# Recognizing a mixed surface: a nanobody against a DUF3168 protein

A site that combines hydrophobic side chains, charges of both signs and exposed backbone poses a difficult problem: a binder must cover the nonpolar surface without leaving buried polar groups unpaired. The DUF3168 domain-containing protein of Lysinibacillus halotolerans presented such a site to a nanobody. Nothing was measured here; all structures and effects on binding were computed.

Target sequence: MNDKTKAYMMKVKKELVEALEKTFPNLPIYEDEVPDDETQKYDHNPYHLLVYSMGDFTKGENTSNSLTQSITIIYYSENRDDFDETIIDILGVAVNVKSITFSDCTKARARHADTNRFVDIANIELNRVVKLEYQI

Starting nanobody: QVQLVESGGALVQPGGSLRLSCAASGFIIDFINRRWYRQAPGKEREWVAGMNSDGGSKSYEDSVKGRFTISRDDARNTVYLQMNSLKPEDTAVYYCNVKFLRTYWGQGTQVTVSS

Modelled complex:
């Protein structure tokens, strides 16, 4: 049931992740979150990583047979002078995958209370189209 | 590591007020959204309120809008939930969370609204 839709969903997700891995071969990429037992490696190493999530569905605009699915990419960067340039590269990779579009990017910064470490954070919101095999 | 501790939960009468606190330690997360959730017995955890990283954009679940106010104190790395005009249906364990590498939750603080 819905085998073409499901196959396409997996293909687009795989294309996105593989394109990011190819473009950034030394940048760790996690789905949903960094596992609890891996967070400690950043105690002694600078933050530089991606976390992505496949998000909520909404009804496609002006359609009865598609959904929009949100995609979030969070980029963490410590002590680098290429933050904005890397965001641009991530966006270029992501929107080159068919059906993925840019929504917005917001920035944040976290700091460690006692060590004067700062982590720049980009929250990149994307959307993709999921074409259904039925009307909604 | 980020650790969150909620406090301020109590037993109050209907119409009463409480202020909950969510203190964070480890990283001071001045520019990252923090959110309040609640979970009543036998129900799923539900979102209650959130604040954007800049502190200016606040959002609330419909049933608490106008009664609850989220705020923050950056010097103390703490987010607050001011709860006014409390009703029995507000009875729940209240949790805060933050996302930094992963989602961190506190252990929660119990709010009970009862005669």
């Amino acid at each position: 049931m819905n085998d073409k839709t499901k196959a396409y969903m997996m293909k687009v997700k795989k294309e996105l992740v593989e394109a990011l891995e190819k473009t950034f071969p030394n940048l760790p990429i996690y789905e949903d979150e960094v596992p609890d037992d891996e967070t400690q490696k950043y105690d002694h190493n600078p933050y530089h990583l991606l976390v992505y999530s496949m998000g909520d569905f909404t009804k496609g605009e002006n359609t009865s047979n598609s959904l929009t699915q949100s995609i979030t990419i969070i980029y963490y960067s410590e002590n680098r002078d290429d933050f904005d340039e890397t965001i641009i590269d991530i966006l270029g990779v992501a929107v080159n995958v068919k059906s993925i579009t840019f929504s917005d990017c917001t920035k944040a910064r976290a700091r460690h209370a006692d060590t004067n470490r700062f982590v720049d954070i980009a929250n990149i919101e994307l959307n993709r189209v999921v074409k259904l095999e039925y009307q909604i | 590591q980020v650790q969150l501790v909620e406090s301020g939960g109590a037993l109050v009468q209907p119409g009463g007020s409480l202020r909950l606190s969510c203190a964070a330690s480890g990283f001071i997360i001045d520019f990252i959204n923090r959110r309040w959730y609640r979970q009543a017995p036998g129900k799923e955890r539900e979102w209650v309120a959130g604040m954007n990283s800049d502190g200016g954009s606040k959002s609330y679940e419909d049933s608490v809008k106008g009664r609850f106010t989220i705020s923050r104190d950056d010097a103390r790395n703490t987010v607050y939930l001011q709860m006014n005009s409390l009703k029995p249906e507000d009875t729940a364990v209240y949790y805060c969370n933050v996302k930094f590498l992963r989602t961190y939750w506190g252990q929660g603080t119990q709010v009970t609204v009862s005669s």

Numbering runs sequentially along each chain and follows no antibody scheme.

In the starting model, the binder's CDR1 lay along a target strand, with G26 and I28 making backbone hydrogen bonds to the target's A113 and R111. In CDR3, F100 and L101 covered a hydrophobic patch around the target's Y47 and Y76, while R102 formed a salt bridge with the target's E33. Each candidate was made from, and compared with, the best design at that point, called the parent.

## CDR2 and the two contact loops

D54G, in CDR2, was predicted to leave binding about the same. Neither aspartate nor glycine touched the target steadily, and a new contact between the binder's I29 and the target's A110 brought no evident benefit. The parent was retained.

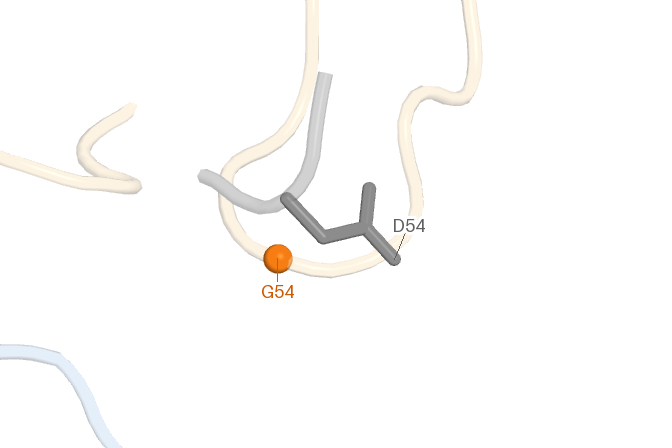
D54G is shown with the old side chain in gray and the new residue in orange; target residues, blue in these close-ups, are too distant to appear. Each close-up shows one of several predicted models, with close polar atoms joined by dashes; the text follows the consensus of the predictions, so the two can differ.

F27Y and I28Y in CDR1, with L101P in CDR3, were computed to be unfavorable. Proline still touched most of the hydrophobic patch, but lost leucine's hydrogen bonds to the target's V34 and Y76, and the neighboring binder residue R102 lost its salt bridge. The tyrosines at 27 and 28 gave up packing against the target's Y47 and R111, respectively. Proline, which is rigid and lacks an amide hydrogen, may have disturbed the backbone pairing, though its share could not be separated.

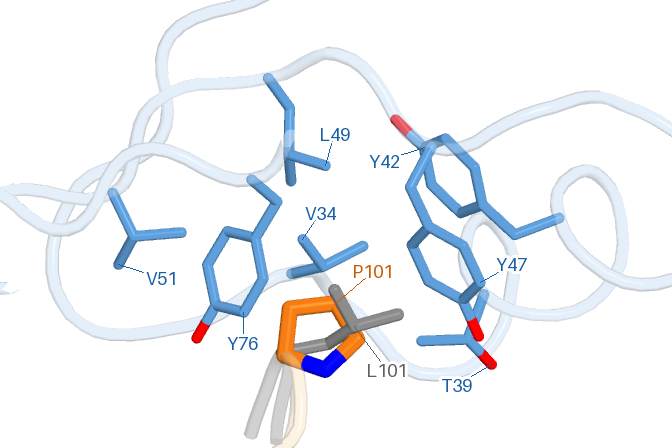
L101P is shown among target residues including V34, Y47, L49 and Y76.

I28M, R102I and T103V together were predicted to diminish binding greatly. Isoleucine at 102 rested against the target's E33 and V34, but could supply neither arginine's salt bridge to the former nor its hydrogen bond to the latter. The binder's M28 kept only its backbone bond, and position 103 remained marginal. Losing a positive charge beside an acidic loop was a plausible contributor.

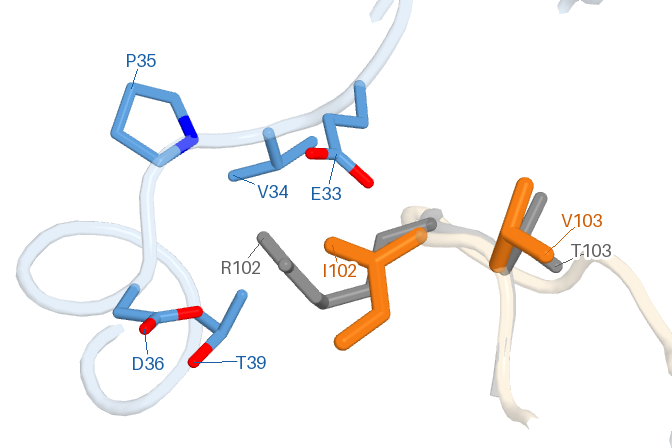
R102I and T103V are shown beside the target's E33, V34, P35, D36 and T39.

The predicted effect of F27H, F31Q and L101W was strongly negative. In the parent, F27 had lain against the target's Y47 and A110 through H112, and F31 against the target's A108. The changes made both positions more polar and put a much larger side chain at 101. The candidate could not be placed reliably, so lost hydrophobic contact and crowding remained conjectures.

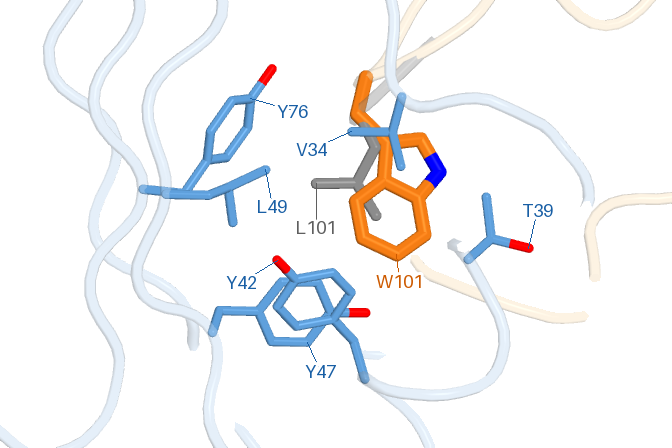
L101W is shown with the target's V34, T39, Y42, Y47, L49 and Y76.

S57T, in CDR2, was computed to be neutral and was not kept. Neither residue engaged the target. The backbone bond from the binder's G26 and the packing of its I28 against the target's R111 disappeared without apparent cost.

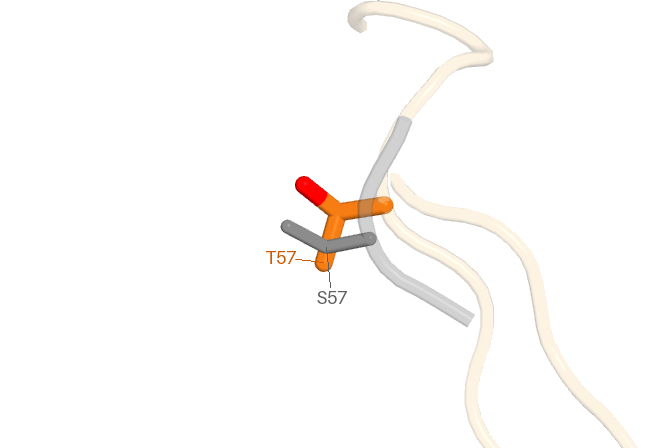
S57T is shown with no target residue near enough to draw.

## The hydrophobic patch and its charged borders

A candidate carrying I28D, S53Y and R102Y was predicted to bind far more weakly. Its position on the target was uncertain. The changes removed the isoleucine that had packed against the target's R111 and A113, enlarged a CDR2 residue that had only grazed the target's K107, and took away the positive partner of the target's E33. Any of these might have contributed.

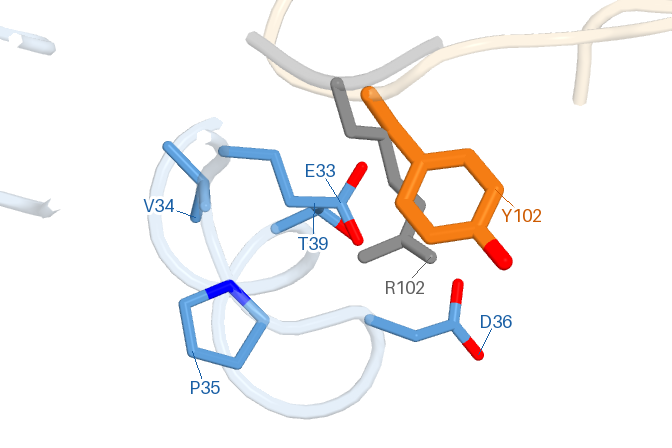
R102Y is shown near the target's E33, V34, P35, D36 and T39.

F27R, D30F and F100M were computed to be highly unfavorable, and gave no dependable model of the complex. The parent's D30 had scarcely reached the target's R109, but its F100 had fitted among the target's Y47, Y76, A110, V119 and I121. Exchanging the rings at 27 and 100 for flexible chains, one of them charged, probably suited this largely nonpolar surface poorly.

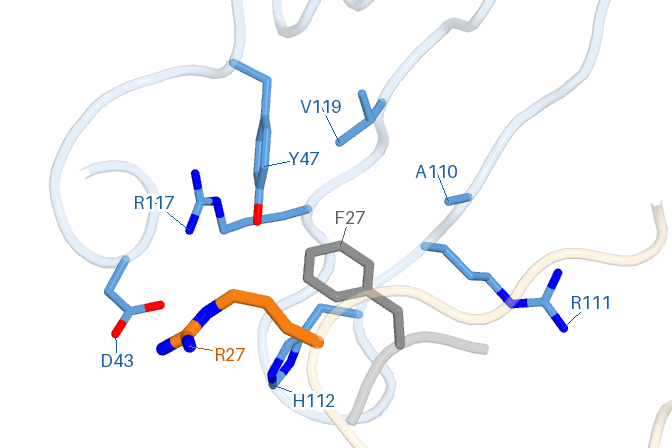
F27R is shown laid onto the parent's pose, near target residues including Y47, A110, R111 and H112.

S53L made no appreciable difference to predicted binding, and the parent stood. Leucine reached the target's N123, while the binder's G26 lost its backbone bond and its F27 lost contact with the target's A110 and R111. An added contact at the periphery thus did not amount to a better interface.

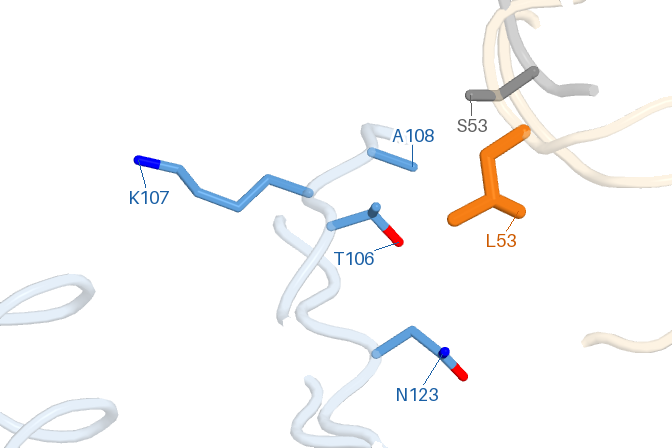
S53L is shown with the target's T106, K107, A108 and N123.

F27T, I28V and L101N were predicted to diminish binding sharply. No trustworthy arrangement emerged, leaving only the parent's contacts as a guide. Both CDR1 side chains became smaller, and a polar amide replaced the leucine that had nestled against the target's V34, Y47, L49 and Y76. Burying an amide is generally costly unless it finds hydrogen-bond partners.

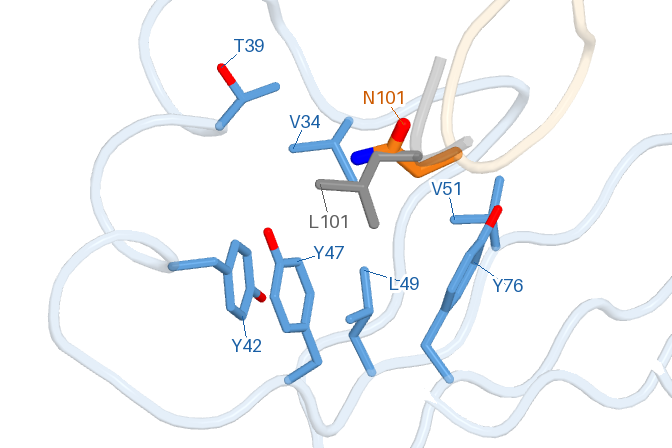
L101N is shown on the parent's pose, among target residues including V34, Y47, L49 and Y76.

For D30S, F31Y and L101G, the predicted effect was strongly negative, and the binding geometry was unresolved. Glycine removed the side chain that had covered the patch and would also have made CDR3 more flexible. This was a reasonable explanation, although the CDR1 changes could not be excluded.

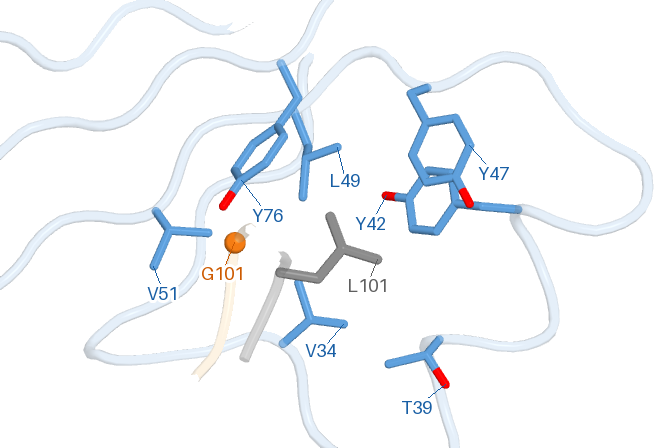
L101G is shown superimposed on the parent's pose, with target residues including V34, Y47, L49 and Y76.

With G26N, I28Q and R102W, the nanobody was predicted to bind much more weakly, and its contacts could not be assigned. The parent's G26 and I28 had bonded to the target's backbone, and its R102 had lain against the target's acidic E33 and D36. Tryptophan offered bulk there but no complementary charge, which may have been part of the cost. The starting design remained the parent.

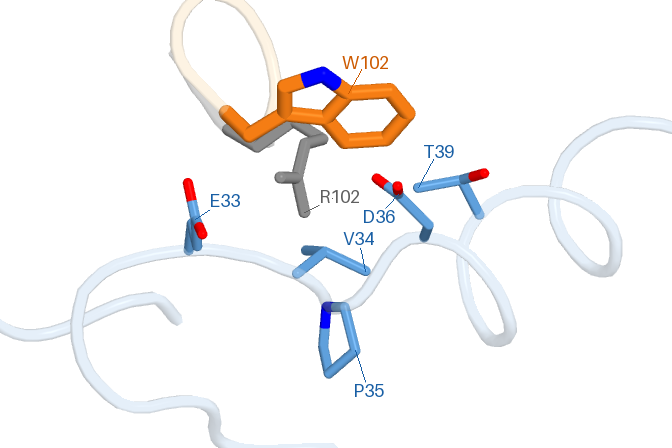
R102W is shown beside the target's E33, V34, P35, D36 and T39.

## The arginine-bearing strand and the adjoining patch

I28E, I29L and D30I, all in CDR1, were predicted to boost binding, and this candidate became the parent. Glutamate at 28 kept the backbone bond to the target's R111 and traded isoleucine's packing for a salt bridge with that arginine. Isoleucine at 30 packed against the target's R109 and formed a backbone hydrogen bond with it, where aspartate had made only glancing contact. The binder's L29 merely brushed the strand, while its K99 gained a hydrogen bond to the backbone of the target's D32.

Charge complementarity and longer backbone pairing probably both helped, but no change was isolated. An acid at 28 was no guarantee, since the shorter aspartate had appeared in a much weaker prediction, albeit one that also lacked the binder's R102.

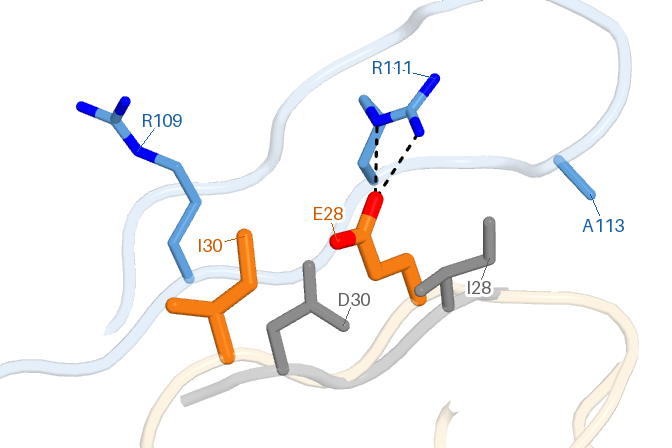
I28E and D30I are shown with the target's R109, R111 and A113.

On this new parent, L29M, S53Y and L101I were computed to be very unfavorable. Isoleucine at 101 kept the packing and the backbone bond to the target's V34, but lost the hydrogen bond to the target's Y76. Tyrosine at 53 reached the target's A108, and methionine at 29 made no lasting contact. The binder also lost the G26 backbone bond and the packing of I30. These modest shifts did not readily explain so large a penalty.

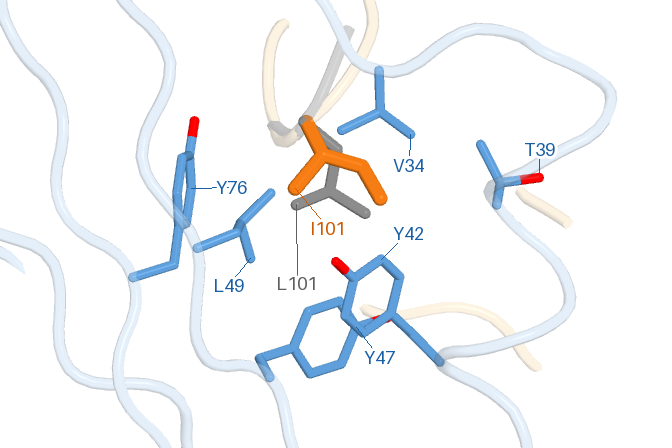
L101I is shown among the target's V34, T39, Y42, Y47, L49 and Y76.

## CDR3, the acidic loop and the periphery

F27I, F100N and R102K were predicted to diminish binding severely, leaving no credible placement on the target. The aromatic rings at 27 and 100, which had both touched the target's A110, were gone. Lysine preserved the charge at 102, though not arginine's broad hydrogen-bonding group, and that charge was evidently insufficient to sustain this combination.

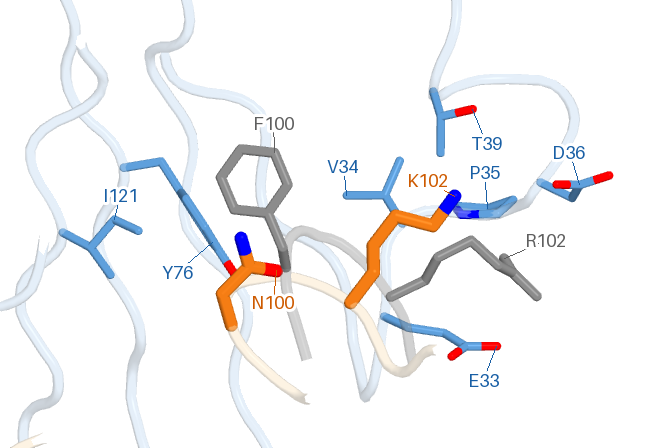
F100N and R102K are shown laid onto the parent's pose, with target residues including E33, D36, Y76 and I121.

The candidate with K99F was predicted to bind more tightly and became the parent. Lysine had touched the target's I74 and donated a hydrogen bond to the backbone of the target's D32. Phenylalanine gave up that bond and packed against the target's I74 and E33. Because the change was made alone, the gain belonged to it. Despite the nearby acids, this position apparently rewarded nonpolar contact, perhaps because a ring sheds water more cheaply than a charged amine.

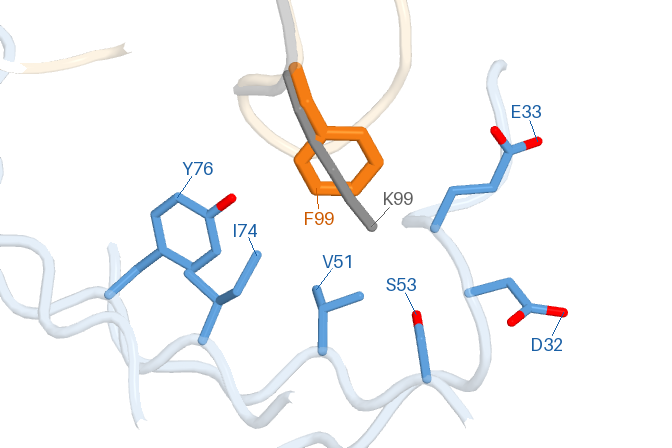
K99F is shown with target residues including D32, E33, V51, I74 and Y76.

The predicted effect of S53T was negligible, and it was not carried forward. Serine had skimmed the target's T106, and threonine added only equally faint contacts with the target's K107 and N123.

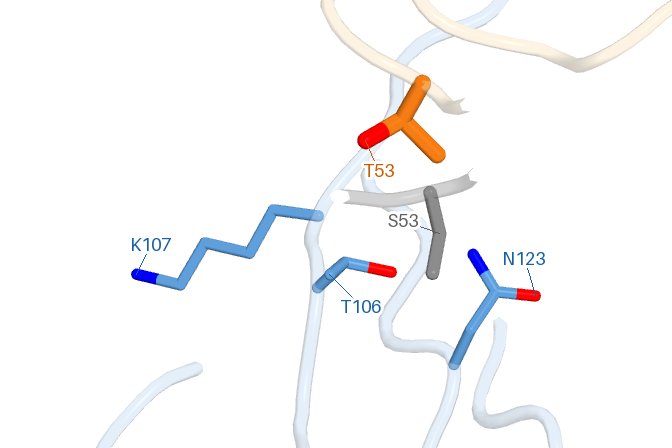
S53T is shown with the parent laid onto the candidate's pose, beside the target's T106, K107 and N123.

T103S, in CDR3, was computed to be unfavorable, so threonine stayed. Both residues hardly reached the target's E33, and the contacts did not explain the result. An effect on the loop's own conformation was possible.

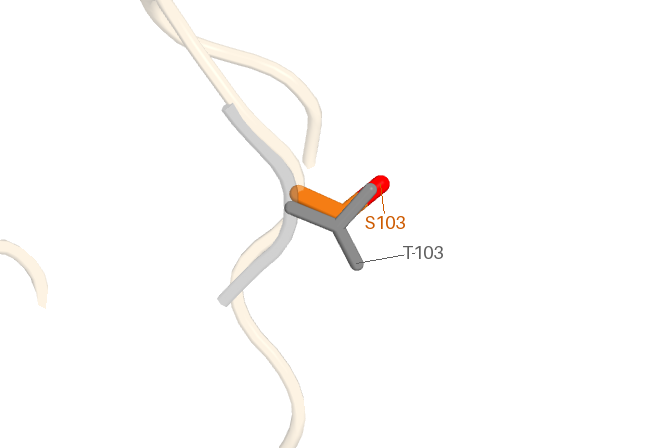
T103S is shown with no target residue close enough to appear.

## The whole interface

The best design carried I28E, I29L, D30I and K99F. It was predicted to bind far more tightly than the starting nanobody, through a confidently modelled interface.

Final nanobody: QVQLVESGGALVQPGGSLRLSCAASGFELIFINRRWYRQAPGKEREWVAGMNSDGGSKSYEDSVKGRFTISRDDARNTVYLQMNSLKPEDTAVYYCNVFFLRTYWGQGTQVTVSS

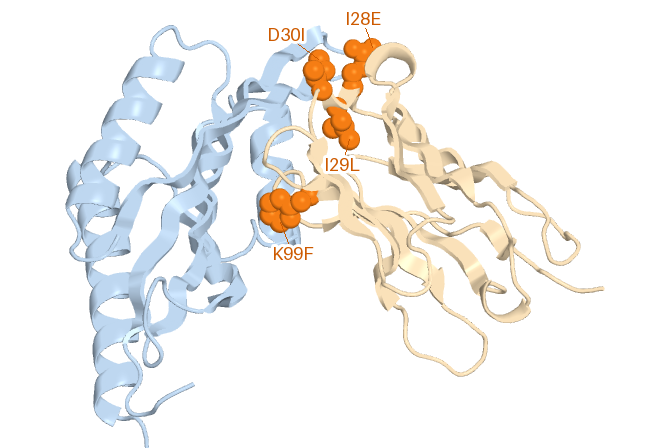
The final complex is shown with the target in pale blue, the binder in pale orange and the side chains that differ from the start as orange spheres.

Along the target's arginine-bearing strand, the predictions favored backbone pairing through the binder's G26, E28 and I30, with glutamate facing the target's R111 and a hydrophobic side chain against its R109. The binder's F27, F31 and I32 supplied the surrounding nonpolar contact. In CDR3, the predictions favored aromatic rings at 99 and 100, leucine at 101 with its backbone free to bond, and arginine at 102, which in the final model paired with the target's E33 and D36.

Every candidate that replaced the binder's F27, F31, F100, L101 or R102 was predicted to bind more weakly, although each carried several changes. The predictions therefore argued against disturbing this group, and also against trimming the binder's T103 to serine, while single changes in CDR2 offered no evident gain.